# Substitutions in an antibody Fv against a Streptomyces DUF6907 protein

The target is a DUF6907 domain-containing protein from Streptomyces albidoflavus.

Target sequence: MSERIVRIRTVDHGTIETPCPGWCTEDHENDPFPTYRVDIDHKGPDTSIPVPTSSGPRTLLTTTLTRRPFTELATGTGTFVNVEIDGDWYPMGPAGLDAMAAGLVEAAVALRRTARHLAALQARERRR

Starting Fv, with heavy (HC) and light (LC) chains each numbered sequentially: VH: QVQLQQSAAELARPGASVKMSCKASGYTFTFYYMHWIKQRPGQGLEWIGYIRPASGVTEYNQKFRDKTTLTADKSSSTAYMQLSSLTSEDSAVYYCARQKYSYRSSFYWGQGTLVTVSA VL: QAVVTQESALTTSPGETVTLTCRSSTGAVKNGKGVNWVQEKPDHLFTGLIGGRFRLRPGVPARFSGSLIGDKAALTITGAQTEDEAIYFCALGYKVHWVFGGGTKLTVL

Predicted complex (target, then binder):
Amino acid sequence: MSERIVRIRTVDHGTIETPCPGWCTEDHENDPFPTYRVDIDHKGPDTSIPVPTSSGPRTLLTTTLTRRPFTELATGTGTFVNVEIDGDWYPMGPAGLDAMAAGLVEAAVALRRTARHLAALQARERRR
Amino acid sequence: QVQLQQSAAELARPGASVKMSCKASGYTFTFYYMHWIKQRPGQGLEWIGYIRPASGVTEYNQKFRDKTTLTADKSSSTAYMQLSSLTSEDSAVYYCARQKYSYRSSFYWGQGTLVTVSA
Amino acid sequence: QAVVTQESALTTSPGETVTLTCRSSTGAVKNGKGVNWVQEKPDHLFTGLIGGRFRLRPGVPARFSGSLIGDKAALTITGAQTEDEAIYFCALGYKVHWVFGGGTKLTVL
Repeated sequence: MSERIVRIRTVDHGTIETPCPGWCTEDHENDPFPTYRVDIDHKGPDTSIPVPTSSGPRTLLTTTLTRRPFTELATGTGTFVNVEIDGDWYPMGPAGLDAMAAGLVEAAVALRRTARHLAALQARERRR
Repeated sequence: QVQLQQSAAELARPGASVKMSCKASGYTFTFYYMHWIKQRPGQGLEWIGYIRPASGVTEYNQKFRDKTTLTADKSSSTAYMQLSSLTSEDSAVYYCARQKYSYRSSFYWGQGTLVTVSA
Repeated sequence: QAVVTQESALTTSPGETVTLTCRSSTGAVKNGKGVNWVQEKPDHLFTGLIGGRFRLRPGVPARFSGSLIGDKAALTITGAQTEDEAIYFCALGYKVHWVFGGGTKLTVL
């Protein structure tokens, strides 16, 4: 168990002590912006998945381990992954992440097919 | 796709009240603050306040506490702002904007609702 | 009552690096959690650029970045482009309240 106890300032319950998971990178004790107790979250490091474009690399999605120990929301108080796509956050468990990964694999296959088809069309244009 | 669709422009007389809406779609309404922001012509932005749709808890800029009432309807994913006792100073464009609870997200803005108060 | 101060106007040229600043009347801006940057283009088109901890919103060009410079928050555009001509607002958080700066009009000539 690599959890440590941290002190977190809240706007509605004063300063509270709560376990902080070892994967959490938040500096809870030096945060100048207190929040509601129900909004306390523990966050791991961001993992961003880039894609290259003609205008440079763009972030396709970002994943972050997340736990909200006092939340009243339907996500519950356990650990999950927040996936950010285009500014939105989607809480997901392992099955959801596996399904997303399968979709990305299928997208990669489709892009490779499109690339081969385009190469054939371009070659044909050069022979005309 | 995330959308914040705000209600149509309002034309009102001094002393009246107006209630505008902000319909959210494409995301989980209760996971985000809904902020309201005022922009008068030729002036900057003023933060009015927010509502937490999950609980109905509100926070107001003190300047607007006696002027505004923020509500939310979870079943329709719609936030509302009511302006009371209208004066010419209330003529502005009013925006709703969502934000994740933990200060980590940027604001996502609605298209605005124009309120015009004239005698 | 807190006041958030920005340059009223700045002029730059395509390809140049420009930095906009955001100052709090109550003291130094200590970290990026309470800092947001917003772009306004004509017809009241507001686009969030940078959220807390200077996270760039997906889809926003990588030439935009947020930072702390001295006691202020900063928005830097590295290699400004003509389409970056806009009004840029910062918003600073004070506990659960927010205060917007007056906005910086950026002209790209």

All structures and binding effects here come from computation, not from measurement.

## Trial 1: HC E59W, HC K100Y and LC K33H

Think of HC E59W, HC K100Y and LC K33H together as a predicted upgrade to binding. In CDR-H3, HC K100 sits close to the like charge of target R68. Tyrosine removes that charge, keeps the packing on target W89 and adds packing and a hydrogen bond with target N82.

In CDR-H2, HC W59 packs on target Y36, where glutamate made a hydrogen bond. In CDR-L1, LC H33 gives up lysine's salt bridges to target E26 and D31. The net gain cannot yet be assigned to any one change, and all three enter the working design.

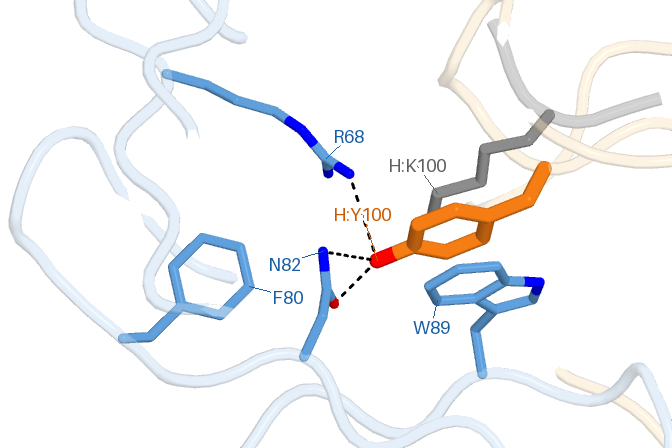
HC K100Y among target R68, F80, N82 and W89, with the old side chain gray, the new one orange and target residues blue. In every panel, a dashed line is a polar contact in that particular model; the text goes by what most predictions agree on, which may be fewer bonds.

## Trial 2: HC Y32L, HC R98Y and HC Y101R

After HC Y32L, R98Y and Y101R, the binder is predicted to bind far more loosely, and it cannot be placed reliably on the target. In the working design, HC Y32 hydrogen-bonds to the backbone of target W89, HC R98 pairs with target D88, and HC Y101 packs on target L73. Leucine cannot make that side-chain hydrogen bond and tyrosine cannot make that salt bridge, so several losses may add up. The variant is dropped.

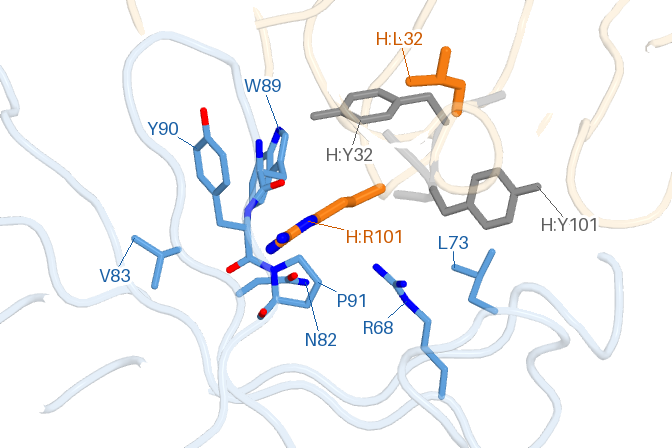
HC Y101R and Y32L laid onto the earlier design's pose, near target R68, L73 and W89.

## Trial 3: HC R52N, HC R98E and HC Y100D

For the HC R52N, R98E and Y100D variant, the computed verdict is strongly detrimental, with no dependable pose. The two arginines normally form salt bridges, HC R52 with target D39 and E72, and HC R98 with target D88. Removing both while adding two acids plausibly turns attraction into repulsion. The ring of HC Y100 goes too, so the causes cannot be separated. The working design stands.

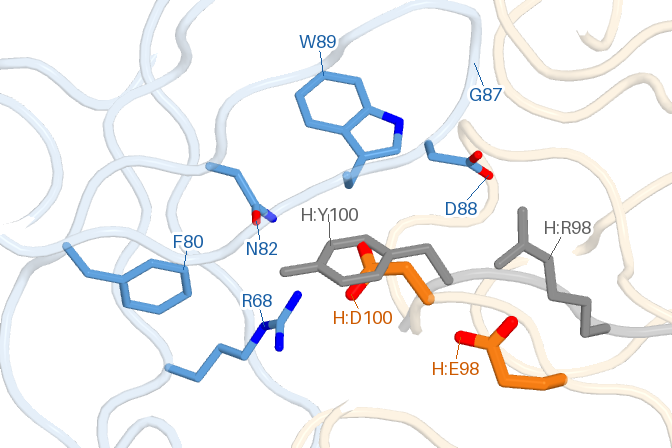
HC Y100D and R98E with target R68, N82, D88 and W89.

## Trial 4: HC T30A, HC Y100Q and LC R55H

When HC T30A, HC Y100Q and LC R55H are introduced, the modelled complex is weaker. HC position 30 only grazes target L73 with either side chain. HC Q100 still packs on target W89 but loses target N82. In CDR-L2, the shorter, mostly neutral LC H55 lacks arginine's salt bridge to target E84 and hydrogen bond to target T62. These last two substitutions are the likelier causes, and none is kept.

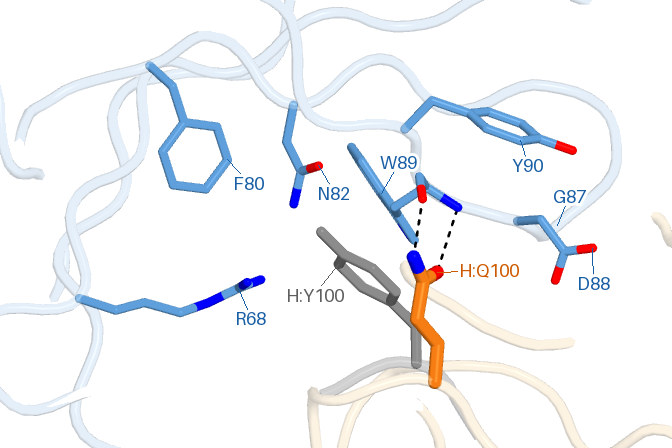
HC Y100Q beside target R68, F80, N82 and W89.

## Trial 5: HC F31M and HC R52Y

Think of HC F31M with R52Y as a predicted downgrade. In CDR-H1, methionine packs on target P91 as phenylalanine did. In CDR-H2, HC Y52 packs on target L73 but forfeits the salt bridges to target D39 and E72. New CDR-H3 hydrogen bonds to target D39 and D41 apparently do not compensate, which suggests that this acidic patch prefers a positive partner. Both substitutions are set aside.

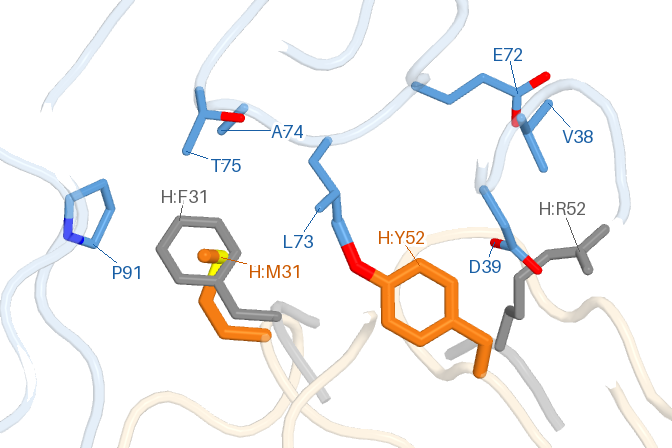
HC R52Y and F31M near target D39, E72, L73 and P91.

## Trial 6: HC Y100K

After HC Y100K, the binder is expected to bind much more loosely. This reverses just one substitution from trial 1, so it isolates the tyrosine's value. Lysine still packs on target W89 and even finds a salt bridge to target E84, but both contacts with target N82 vanish, as does the packing of HC S105 on target W89. A ring with a hydroxyl seems to suit this strand surface better than a flexible cation, so HC Y100 stays.

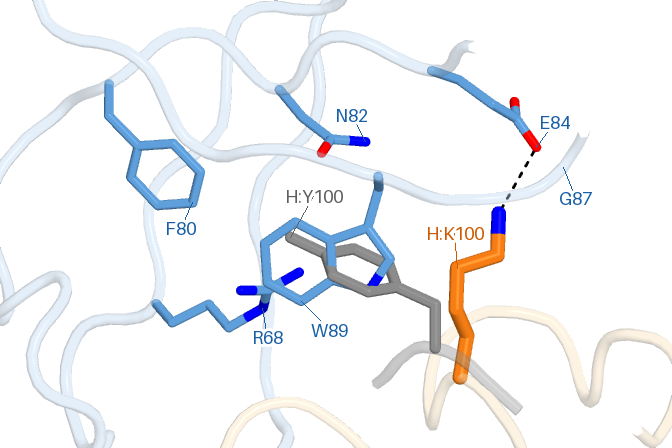
HC Y100K among target R68, N82, E84 and W89.

## Trial 7: LC R53T

The predicted verdict on LC R53T is inconsequential. This CDR-L2 position trades a salt bridge with target D46 for packing on target W89. Elsewhere, HC R104 loses its salt bridge to target E26, while HC Y100 gains packing on target P91. Gains and losses may roughly cancel, and the working design keeps its arginine.

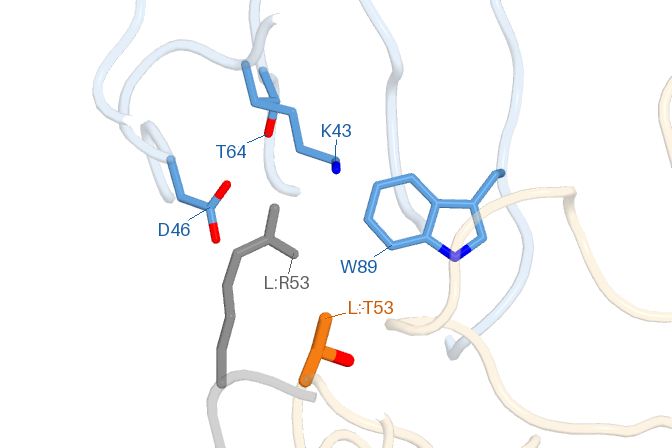
LC R53T near target K43, D46, T64 and W89.

## Trial 8: HC Y100V and LC P58I

With HC Y100V and LC P58I in place, the predicted complex is weaker. Valine packs on target W89, but it is short, has no hydroxyl and loses target N82. LC I58 keeps proline's packing on target D86 and adds a backbone hydrogen bond to it. Hydrogen bonds from HC Y50 and Y103 also disappear. The missing tyrosine at HC position 100 is the likelier cause, and neither change is adopted.

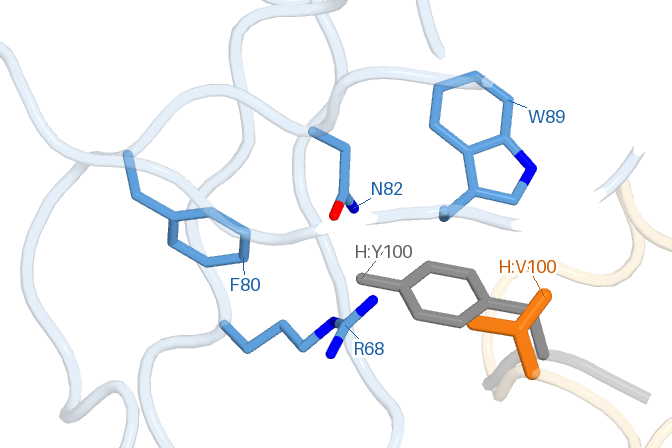
HC Y100V with target R68, F80, N82 and W89.

## Trial 9: HC S105M, LC T26I and LC R53Y

Think of HC S105M, LC T26I and LC R53Y as a large predicted downgrade, leaving no trustworthy pose. HC S105 normally packs on target W89, while LC T26 only brushes target F33. Since LC R53 could give way to threonine in trial 7, its lost salt bridge is an unlikely explanation alone. Methionine or tyrosine might crowd the area around target W89, but that remains a guess. The variant is discarded.

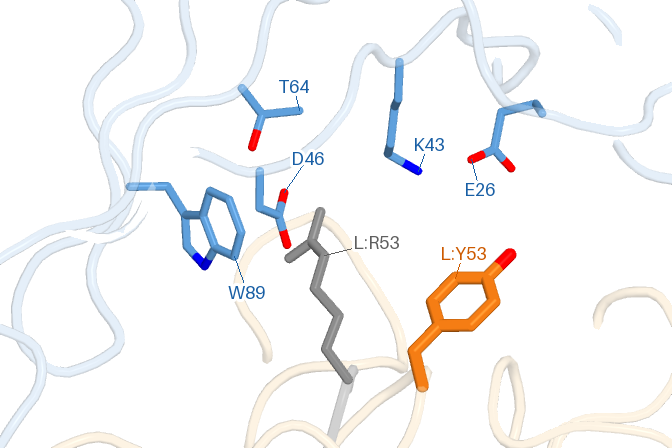
LC R53Y laid onto the earlier design's pose, near target E26, K43, D46 and W89.

## Trial 10: HC T30Y, HC Y50S and HC Y100K

After HC T30Y, Y50S and Y100K, the binder is predicted to hold far more loosely, and its placement is uncertain. Serine removes the HC Y50 ring that packs on target Y36 and hydrogen-bonds to target D39, while HC T30 has little contact to lose. HC Y100K alone was very costly in trial 6, so we learn little about the other two. Nothing carries forward.

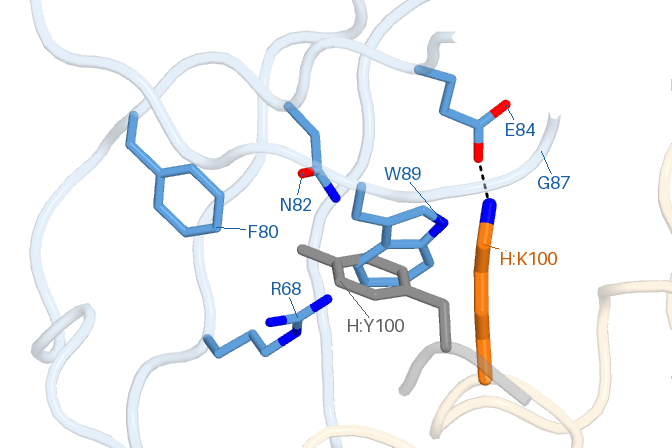
HC Y100K beside target R68, N82, E84 and W89.

## Trial 11: LC H33K

For LC H33K, the computed verdict is strongly beneficial. Histidine only skims target F33, whereas the longer, positive lysine restores salt bridges to target E26 and D31, a natural match for this acidic loop. Meanwhile, HC Y33 and Y50 shift contacts from target D39 toward target T35 and Y36. Trial 1 therefore probably advanced despite its LC substitution. LC K33 returns to the working design.

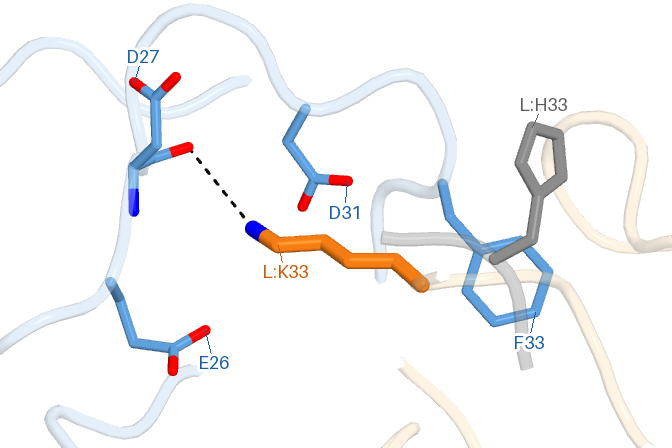
LC H33K facing target E26, D27, D31 and F33.

## Trial 12: HC V57S and HC Y100K

When HC V57S and Y100K are introduced, the predicted complex is far weaker and has no reliable arrangement. Serine replaces a nonpolar CDR-H2 side chain that packs on target Y36. Lysine again removes the tyrosine that engages target N82, which could account for the result by itself. The working design is unchanged.

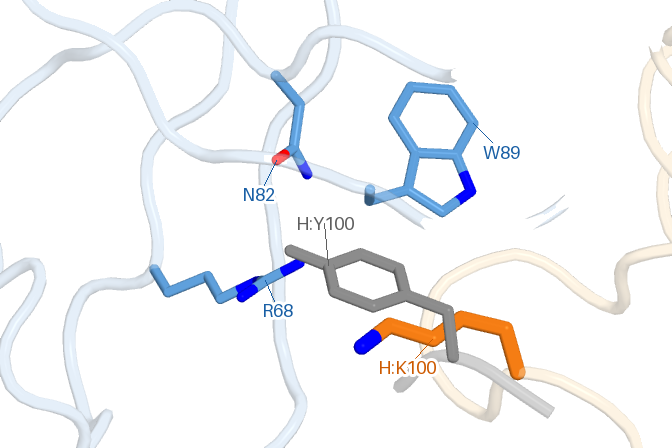
HC Y100K with target R68, N82 and W89.

## Trial 13: HC T58S, HC Y103N and LC G34Q

Think of HC T58S, HC Y103N and LC G34Q as a major downgrade in predicted binding. In CDR-H3, HC Y103 hydrogen-bonds to target E26 and packs on target E26, F33 and K43. Asparagine engages only target K43, and neighbouring HC R104 loses its salt bridge to target E26. The other two positions make only faint contact before and after, though replacing glycine can strain a loop. The cause is unresolved, and the set is rejected.

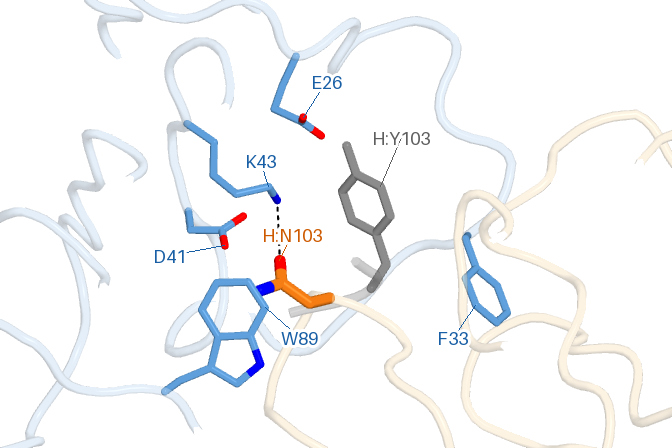
HC Y103N among target E26, F33, D41 and K43.

## Trial 14: LC R57I

After LC R57I, the binder is expected to bind much more loosely. This CDR-L2 arginine packs on target G87, while isoleucine hardly reaches target G87 or E84. Packing is also lost from HC Y33, HC S105 and LC A62. A long cation may suit the acidic surroundings, but it makes no salt bridge here, and the contacts do not fully explain so large a drop. LC R57 is retained.

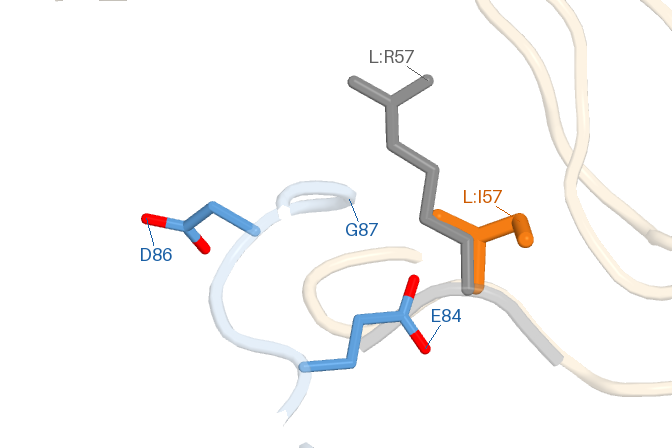
LC R57I near target E84, D86 and G87.

## Trial 15: HC V57P and HC Y103S

The predicted verdict on HC V57P with Y103S is beneficial. Proline preserves the packing on target Y36 and may stiffen CDR-H2. Serine gives up nearly all the contacts of HC Y103, but its neighbours gain: HC Y100 packs on target R68, HC S102 packs on target W89, and HC R104 hydrogen-bonds to the backbone of target G44.

A smaller side chain may let CDR-H3 settle differently, although neither substitution is tested alone. Losing this ring is therefore unlikely to be the whole explanation for trial 13. Both changes join the working design.

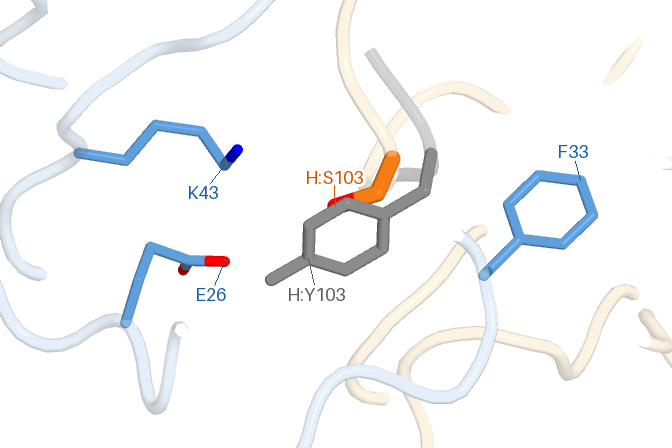
HC Y103S beside target E26, F33 and K43.

## Trial 16: HC T58S, HC R98H and HC Y100S

With HC T58S, R98H and Y100S introduced, the modelled complex is far weaker, and none of the three new residues holds a consistent contact. HC T58 had little to lose. HC R98, however, bound target D88 and the backbone of target G87, while HC Y100 spanned target R68, N82 and W89. HC S102 and S105 also leave target W89, suggesting that CDR-H3 loosens as a whole. The variant is dropped.

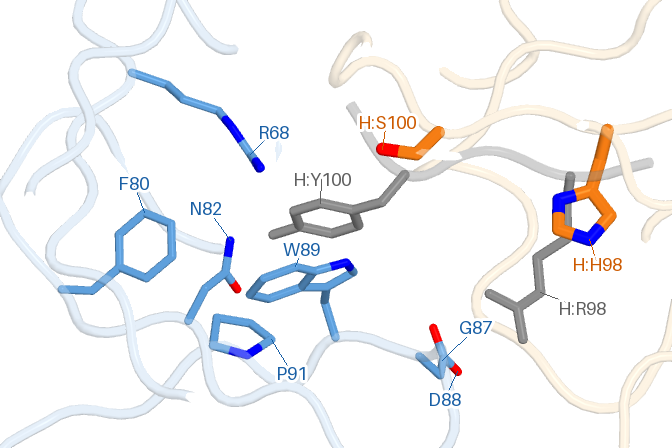
HC Y100S and R98H among target R68, N82, G87, D88 and W89.

## What the target wants from a binder

The best design comes from trial 15 and is predicted to bind far better than the start, with a confidently modelled interface. It carries HC V57P, E59W, K100Y and Y103S with the original LC.

Final sequences: VH: QVQLQQSAAELARPGASVKMSCKASGYTFTFYYMHWIKQRPGQGLEWIGYIRPASGPTWYNQKFRDKTTLTADKSSSTAYMQLSSLTSEDSAVYYCARQYYSSRSSFYWGQGTLVTVSA VL: QAVVTQESALTTSPGETVTLTCRSSTGAVKNGKGVNWVQEKPDHLFTGLIGGRFRLRPGVPARFSGSLIGDKAALTITGAQTEDEAIYFCALGYKVHWVFGGGTKLTVL

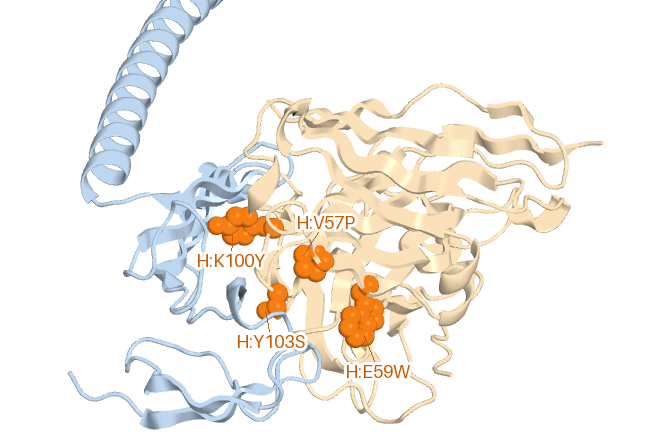
The final complex, with the target pale blue, the binder pale orange and side chains that differ from the start as orange spheres.

The predictions favor tyrosine at HC position 100, packing on target W89 and hydrogen-bonding to target N82 and R68. They also favor lysine at LC position 33, beside target D31, and arginine at LC position 57, against target G87. Single substitutions support all three.

Combined substitutions suggest keeping arginine at HC position 52 for target D39 and E72, HC position 98 for target D88, and LC position 55 for target E84. Target Y36 is covered by the rings of HC Y33, Y50 and P57, while HC W59 has no clear final contact. HC position 103 accepts a small serine, at least alongside HC P57, and LC position 53 tolerates threonine.

The predictions argue against stripping positive charges from the target's acidic patches, with LC R53T an exception, and against making HC position 100 small or charged, even when that offers a new salt bridge.